# Reading a nanobody interface, one swap at a time

The target, an Enterococcus DUF2187 domain-containing protein: MASTYGFKSPQPSSLGERFSIGQEVFFEYNQETQLGIVKNKLNNSAIVKIIKSETEDLIDFTTVISYGDLVEPIM

The starting nanobody: QVQLVETGGGLVQPGGSLRLSCTASGFTFSDFYMRWVRQAPGKGLEWLSGISEGGSDTTYADSVKGRFTISRDNAKNTLYLQMNSLQPDDTAVYFCAALYFTGTRSIEDVIIKHYWGQGTQVTVSS

Backbone model:
Amino acid sequence: MASTYGFKSPQPSSLGERFSIGQEVFFEYNQETQLGIVKNKLNNSAIVKIIKSETEDLIDFTTVISYGDLVEPIM
Amino acid sequence: QVQLVETGGGLVQPGGSLRLSCTASGFTFSDFYMRWVRQAPGKGLEWLSGISEGGSDTTYADSVKGRFTISRDNAKNTLYLQMNSLQPDDTAVYFCAALYFTGTRSIEDVIIKHYWGQGTQVTVSS
């Protein structure tokens, strides 16, 4: 069984509940770590805008990233 | 001691302008990506704008693009937000926030420092 005891991993919409529109997220894109903002939420993925990147051409670029590939910033 | 102190909030009529400042101390300001975030009454945090460490790259939320301008002066350790054409929906507490991370290859190698100010109130009301 792929899901872990006590976690909501079997439900794609439950994975999306961890993330809010306007939230900062980290993810890998173009072989680099990007900082982005969640613009919208789909069933299994979020539409994200890149707001900080080592590759300047990627700033303001919008892409679709699976919820499982998004990381909340650690405080 | 890390400090971010926002100033410049206040009461303004619709259509008006305000300029917020955020003065930083206790860390190397020029190493940090800076941003403004607001929280309207009864709502969550809303990212508004960000600016790169050197000031050359700026980004804006759609809700403020064209009306708000982010800038920084690294010599003065100060972040700014110029807010024009203010409307009642812009009423919120405005926070200055700093973000530092290292490593570009993998999220596991990223070191994150995340600092927040205490906020300044902006009220847009006739």

The site lies mostly on the target's strands, where hydrophobic Phe26, Leu35, Ile37 and Ile51 sit among polar Glu24, Thr33, Lys49 and Lys52, with loops and a helix adding to the surface. The binder meets it with its three variable loops, CDR1 to CDR3, and part of its framework. Numbering runs sequentially along each chain.

All structures and binding changes here are computed predictions, not measurements. Each trial makes one swap in the working design, the best binder so far.

## 1. Arginine 35 to glutamate

The binder's Arg35, in CDR1, forms a salt bridge with target Glu24. Can you tell whether swapping it to glutamate improves affinity?

No, predicted affinity drops, and the variant cannot be placed on the target with confidence. Two negative charges would now face each other, probably turning attraction into repulsion.

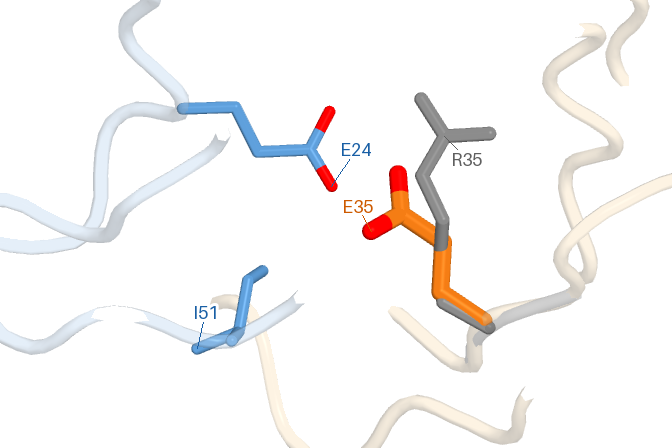
Arginine 35 to glutamate, overlaid on the earlier pose, with the old side chain gray, the new one orange, and target Glu24 and Ile51 blue. Each close-up shows one of several predicted models, with close polar atoms joined by dashes; the text goes by what most predictions agree on, which may be fewer bonds.

## 2. Phenylalanine 101 to histidine

In CDR3, Phe101 rests against target Phe26 and Lys52. What does histidine here mean for binding?

Predicted binding is reduced, and no reliable pose emerges. The smaller, more polar ring may be a poor partner for a phenyl ring and lysine's hydrocarbon stem.

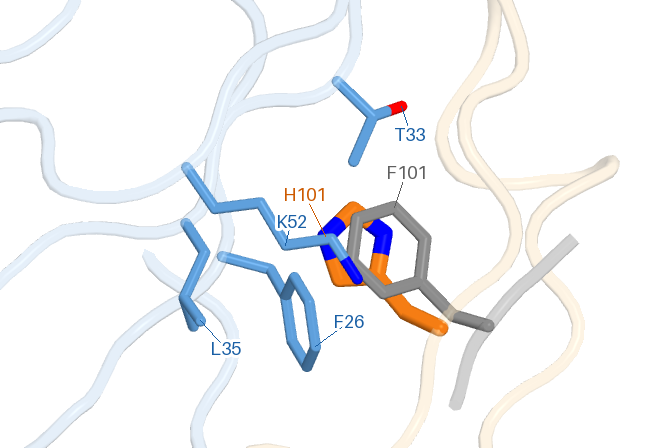
Phenylalanine 101 to histidine, with target Phe26, Thr33, Leu35 and Lys52.

## 3. Tyrosine 33 to aspartate

Tyr33 of CDR1 lies against target Leu35, Ile51 and Lys52. Any benefit from aspartate?

None, it is a predicted liability, and the pose becomes uncertain. Aspartate could attract the lysine, but putting a charge in place of a broad ring on a hydrophobic patch likely costs more.

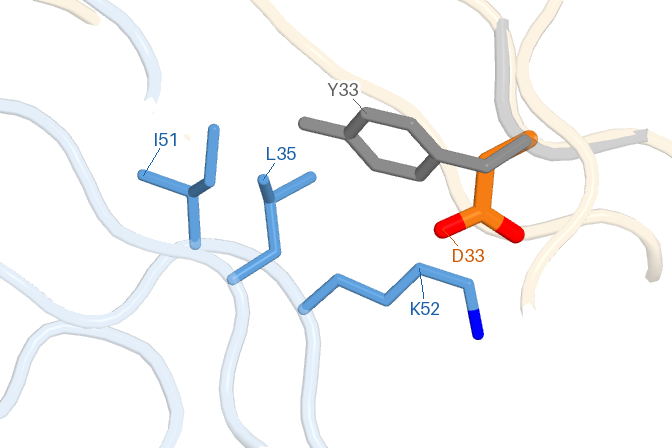
Tyrosine 33 to aspartate, overlaid on the earlier pose, with target Leu35, Ile51 and Lys52.

## 4. Phenylalanine 101 to tyrosine

Return to the binder's Phe101, beside target Phe26 and Lys52. Does tyrosine improve affinity?

No, computed affinity is steady, so phenylalanine stays. Tyrosine keeps both contacts. Together with the histidine result, this suggests that the position favors a six-membered aromatic ring and has room for a hydroxyl.

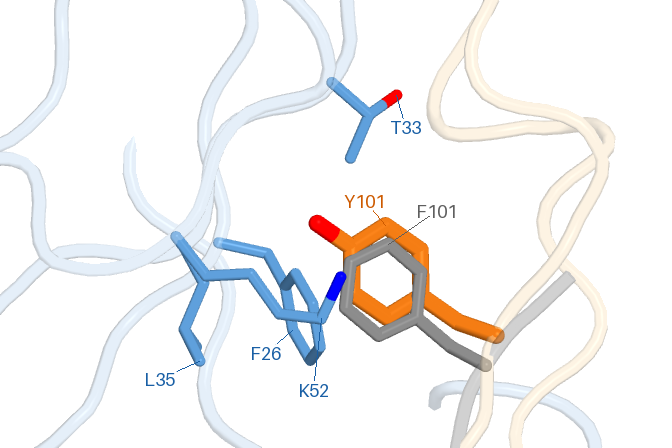
Phenylalanine 101 to tyrosine, with target Phe26, Thr33, Leu35 and Lys52.

## 5. Arginine 35 to alanine

How does binding respond when the binder's Arg35, paired with target Glu24, shrinks to alanine?

Modelled binding weakens, with no dependable pose. Alanine brings no repelling charge, so losing arginine's salt bridge and bulk seems enough to hurt.

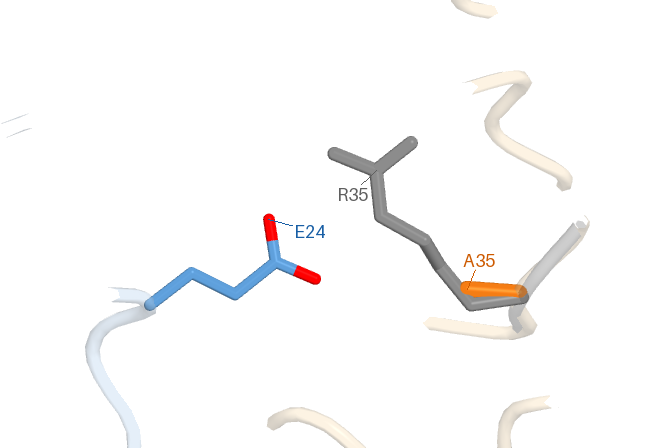
Arginine 35 to alanine, overlaid on the earlier pose, with target Glu24.

## 6. Serine 106 to leucine

Ser106 in CDR3 only grazes target Glu28 and Thr33. Is anything gained with leucine?

No benefit and no harm are predicted, and serine stays. Leucine merely brushes target Glu28, so its extra hydrophobic surface apparently finds little to cover.

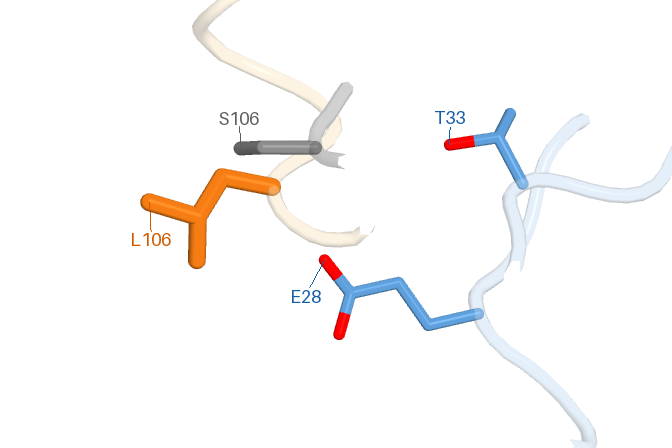
Serine 106 to leucine, with target Glu28 and Thr33.

## 7. Aspartate 57 to valine

Asp57 in CDR2 touches target Ile59 and sits near target Glu56. Would you expect valine to improve affinity?

Yes, predicted affinity improves, and Val57 enters the working design. It contacts both target residues, while binder Ile107 gains contact with target Thr33. The swap probably relieves repulsion between two acids and gives the isoleucine a nonpolar neighbor.

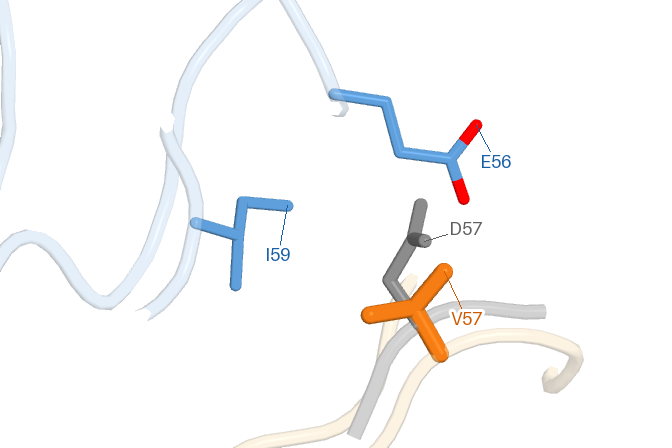
Aspartate 57 to valine, with target Glu56 and Ile59.

## 8. Valine 110 to leucine

Val110 in CDR3 leans on target Thr33. What follows for binding if it becomes leucine?

Predicted binding is greatly enhanced, and the working design takes Leu110. This side chain reaches target Phe26. Elsewhere, binder Gly103 gains a backbone hydrogen bond to target Thr33, and binder Ile112 and His114 meet target Pro73 and Met75, respectively. Leucine's extra reach plausibly finds a better hydrophobic partner and helps the whole loop settle.

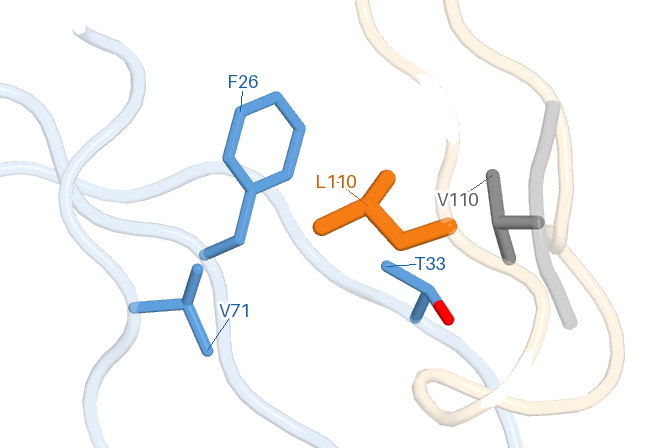
Valine 110 to leucine, with target Phe26, Thr33 and Val71.

## 9. Threonine 59 to tyrosine

The binder's Thr59, in CDR2, sits against target Ile51. Any benefit from tyrosine?

None, it is a large predicted liability. Tyrosine touches target Ile37 and Ile51, but binder Trp47, in the framework, loses both, along with its backbone hydrogen bond to target Gly22. The ring seems to crowd out the tryptophan, and new contacts with target Gln23 and Glu28 do not compensate.

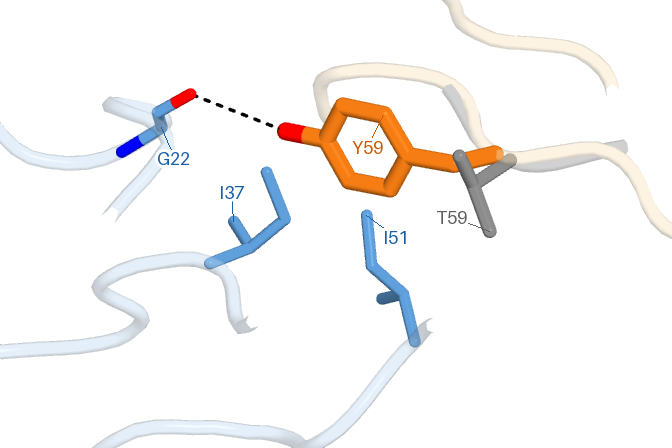
Threonine 59 to tyrosine, the old binder overlaid on the new pose, with target Gly22, Ile37 and Ile51.

## 10. Serine 106 to leucine

In the current working design, Ser106 just skims target Thr33. Does leucine improve affinity in this setting?

No, computed affinity drops. Leucine only grazes target Glu28. Binder Gly103 and Ile107 lose backbone hydrogen bonds to target Thr33, though binder Thr104 gains one, and binder Glu108 nears the like-charged Glu28. A swap that is neutral in trial 6 may now disturb a more closely seated loop.

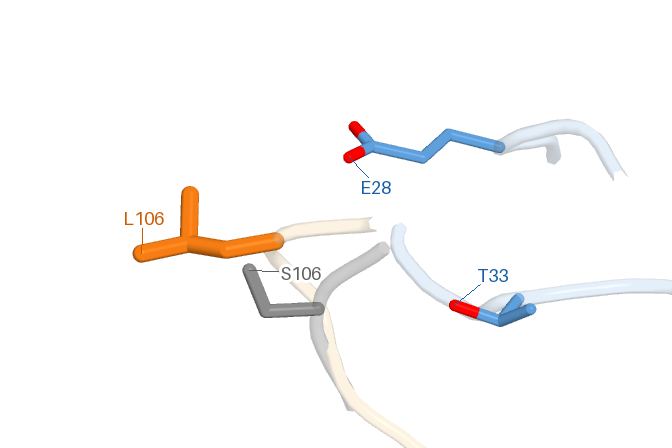
Serine 106 to leucine, with target Glu28 and Thr33.

## 11. Glutamate 53 to aspartate

Glu53 in CDR2 makes a salt bridge with target Lys52. How does binding fare with aspartate?

Modelled binding is sharply reduced. Asp53 holds no consistent contact, and binder Ile112 and His114 lose target Pro73 and Met75. The charge is unchanged, but a side chain one carbon shorter apparently cannot reach the lysine.

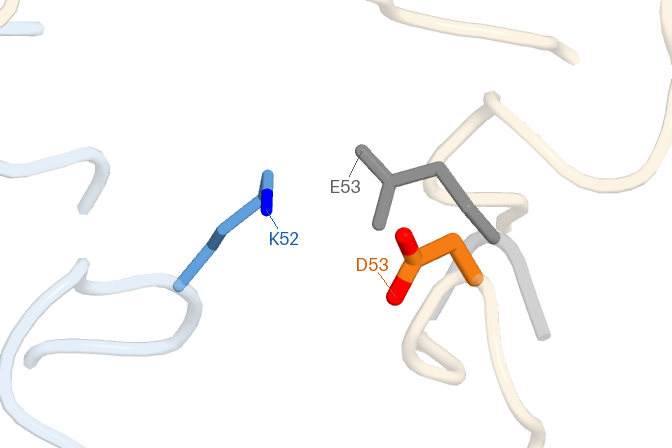
Glutamate 53 to aspartate, with target Lys52.

## 12. Glycine 103 to serine

The backbone of Gly103 in CDR3 hydrogen-bonds to target Thr33. Is there any advantage in serine?

None, predicted binding suffers. Ser103 touches target Glu54 in place of binder Thr104, which gains a hydrogen bond to Thr33, but the backbone bonds from binder positions 103 and 107 to Thr33 disappear. Glycine may allow a loop shape that a side chain obstructs.

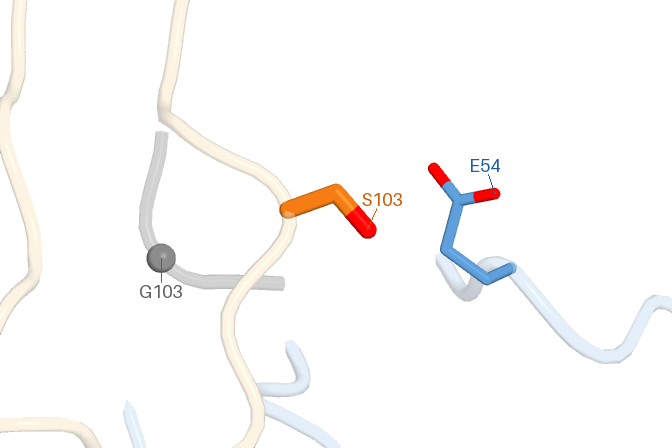
Glycine 103 to serine, with target Glu54.

## 13. Leucine 110 to tryptophan

The binder's Leu110 rests on target Phe26. Can you say whether tryptophan improves affinity?

No, predicted affinity drops steeply. Tryptophan touches target Phe26 and Thr33, but binder Ile107 loses Phe26, and binder Thr104 loses its backbone bond with Thr33 and its contact with target Glu54. Where valine seems too short, tryptophan seems bulky enough to displace its neighbors.

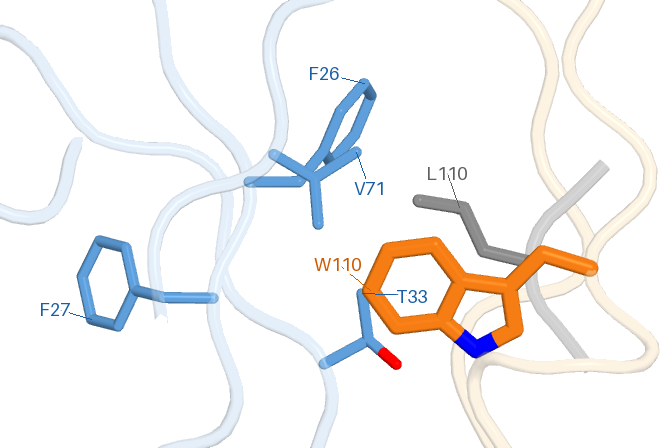
Leucine 110 to tryptophan, with target Phe26, Phe27, Thr33 and Val71.

## 14. Threonine 59 to methionine

What happens to binding when the binder's Thr59, against target Ile51, becomes methionine?

Computed binding is much reduced. Methionine reaches target Ile51, Ile59 and Asp60, yet binder Tyr60 loses its backbone hydrogen bond to target Lys49, and binder Ile112 leaves target Pro73. As with tyrosine, a larger side chain appears to gain contacts at its neighbors' expense.

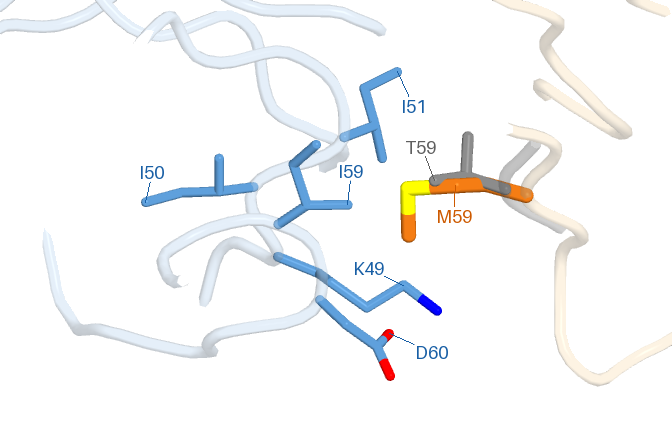
Threonine 59 to methionine, with target Lys49, Ile50, Ile51, Ile59 and Asp60.

## 15. Serine 30 to glycine

Ser30 in CDR1 has no lasting contact with the target. Any benefit from glycine?

Neither benefit nor harm is predicted, so serine remains. Glycine also stays clear of the target, although binder Phe101 picks up target Thr33. The position is probably too peripheral to matter much.

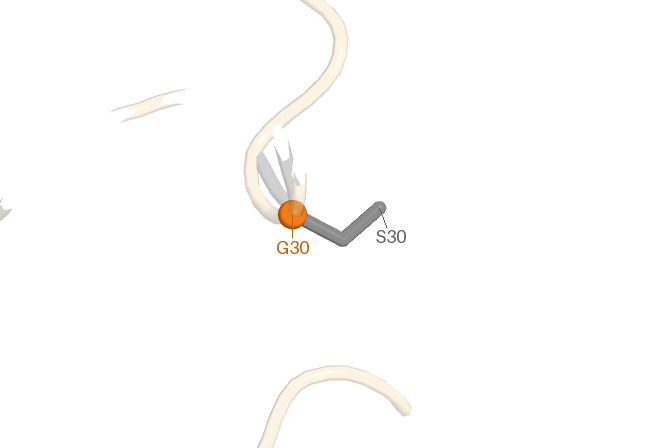
Serine 30 to glycine, with no target residue close enough to draw.

## 16. Arginine 35 to tyrosine

The binder's Arg35 still forms its salt bridge with target Glu24. Would tyrosine improve affinity?

No, modelled affinity falls. Tyrosine touches Glu24 and hydrogen-bonds to it, while binder His114 loses target Ile74. Taken with glutamate and alanine, this suggests that the positive charge matters and a neutral hydrogen bond cannot replace it.

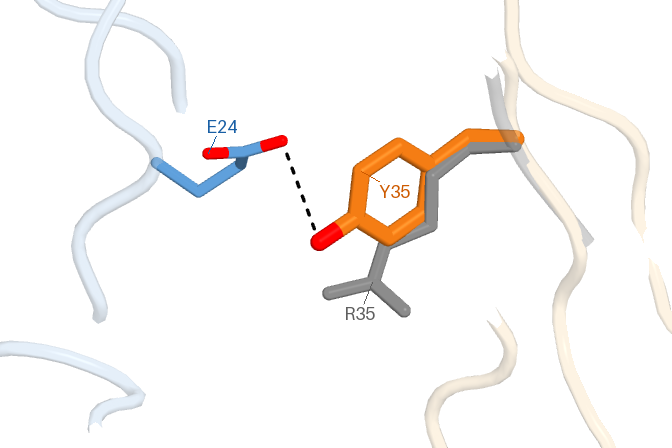
Arginine 35 to tyrosine, with target Glu24.

## 17. Histidine 114 to asparagine

His114 in CDR3 hydrogen-bonds to the backbone of target Pro73 and touches target Ile74 and Met75. What does asparagine do to binding?

Predicted binding is enhanced, and Asn114 joins the working design. It keeps the hydrogen bond and the Met75 contact but lets go of Ile74, and binder Ile112 loses Pro73. A compact amide suits backbone hydrogen bonding, but these contacts do not explain the gain.

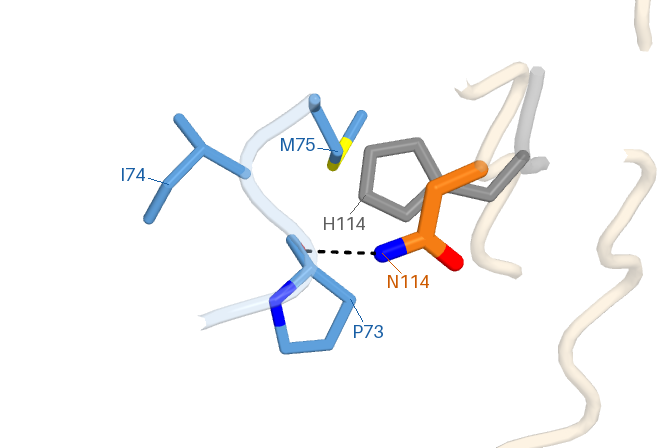
Histidine 114 to asparagine, with target Pro73, Ile74 and Met75.

## 18. Arginine 105 to serine

Arg105 in CDR3 lightly brushes target Glu28 and Gln31. Does serine bring any benefit?

None, it is a predicted liability. Serine brushes the same pair, but binder Gly103 and Ile107 lose their backbone bonds to target Thr33, while binder Thr104 gains one and leaves target Glu54. Arginine may help position the loop, perhaps through attraction to Glu28.

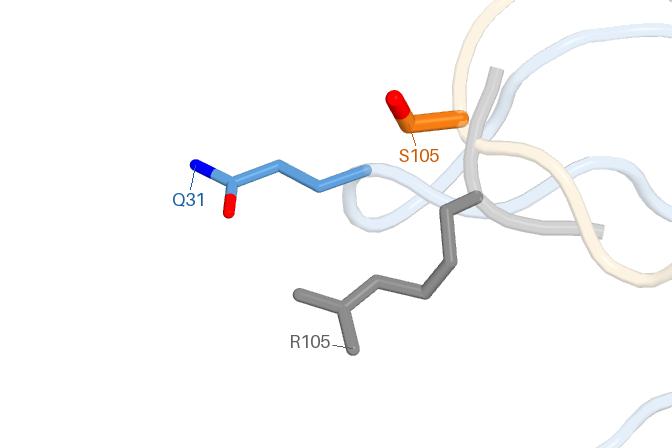
Arginine 105 to serine, with target Gln31.

## What this target wants from a binder

The best design carries aspartate 57 to valine, valine 110 to leucine and histidine 114 to asparagine. It is predicted to bind far better than the start, with a confidently modelled interface.

Its sequence: QVQLVETGGGLVQPGGSLRLSCTASGFTFSDFYMRWVRQAPGKGLEWLSGISEGGSVTTYADSVKGRFTISRDNAKNTLYLQMNSLQPDDTAVYFCAALYFTGTRSIEDLIIKNYWGQGTQVTVSS

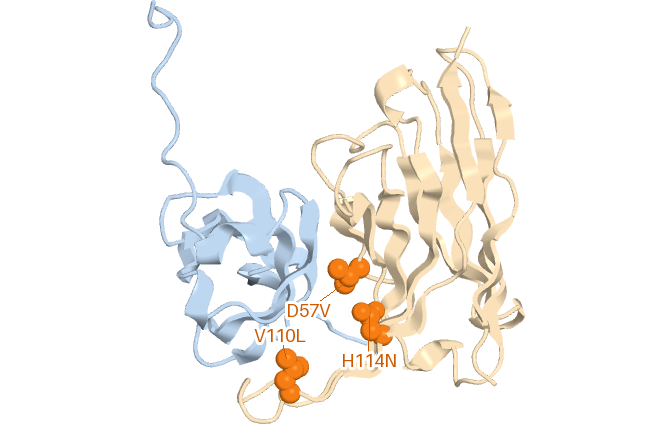
The final complex, with the target pale blue, the binder pale orange and the side chains that differ from the start as orange spheres.

The predictions favor hydrophobic cover for target Phe26, supplied by binder Leu99, Phe101, Ile107, Leu110 and Ile112. Position 110 does best with leucine, and 101 accepts phenylalanine or tyrosine. Binder Tyr33 and Trp47 extend that cover over target Leu35, Ile37 and Ile51.

They also favor opposite charges with enough reach: binder Arg35 for target Glu24, and binder Glu53 for target Lys52. Binder Asp62, untested here, pairs with target Lys39 and Lys49. Valine suits binder position 57 better than an acid beside target Glu56, and asparagine at 114 suits the backbone of target Pro73.

The predictions argue against an acid at binder position 33, histidine at 101, bulky residues at 59 and tryptophan at 110. They favor keeping binder Gly103, Arg105 and Ser106, which seem to preserve CDR3's backbone bonds to target Thr33. On this surface, a side chain's new contacts must be weighed against those its neighbors lose.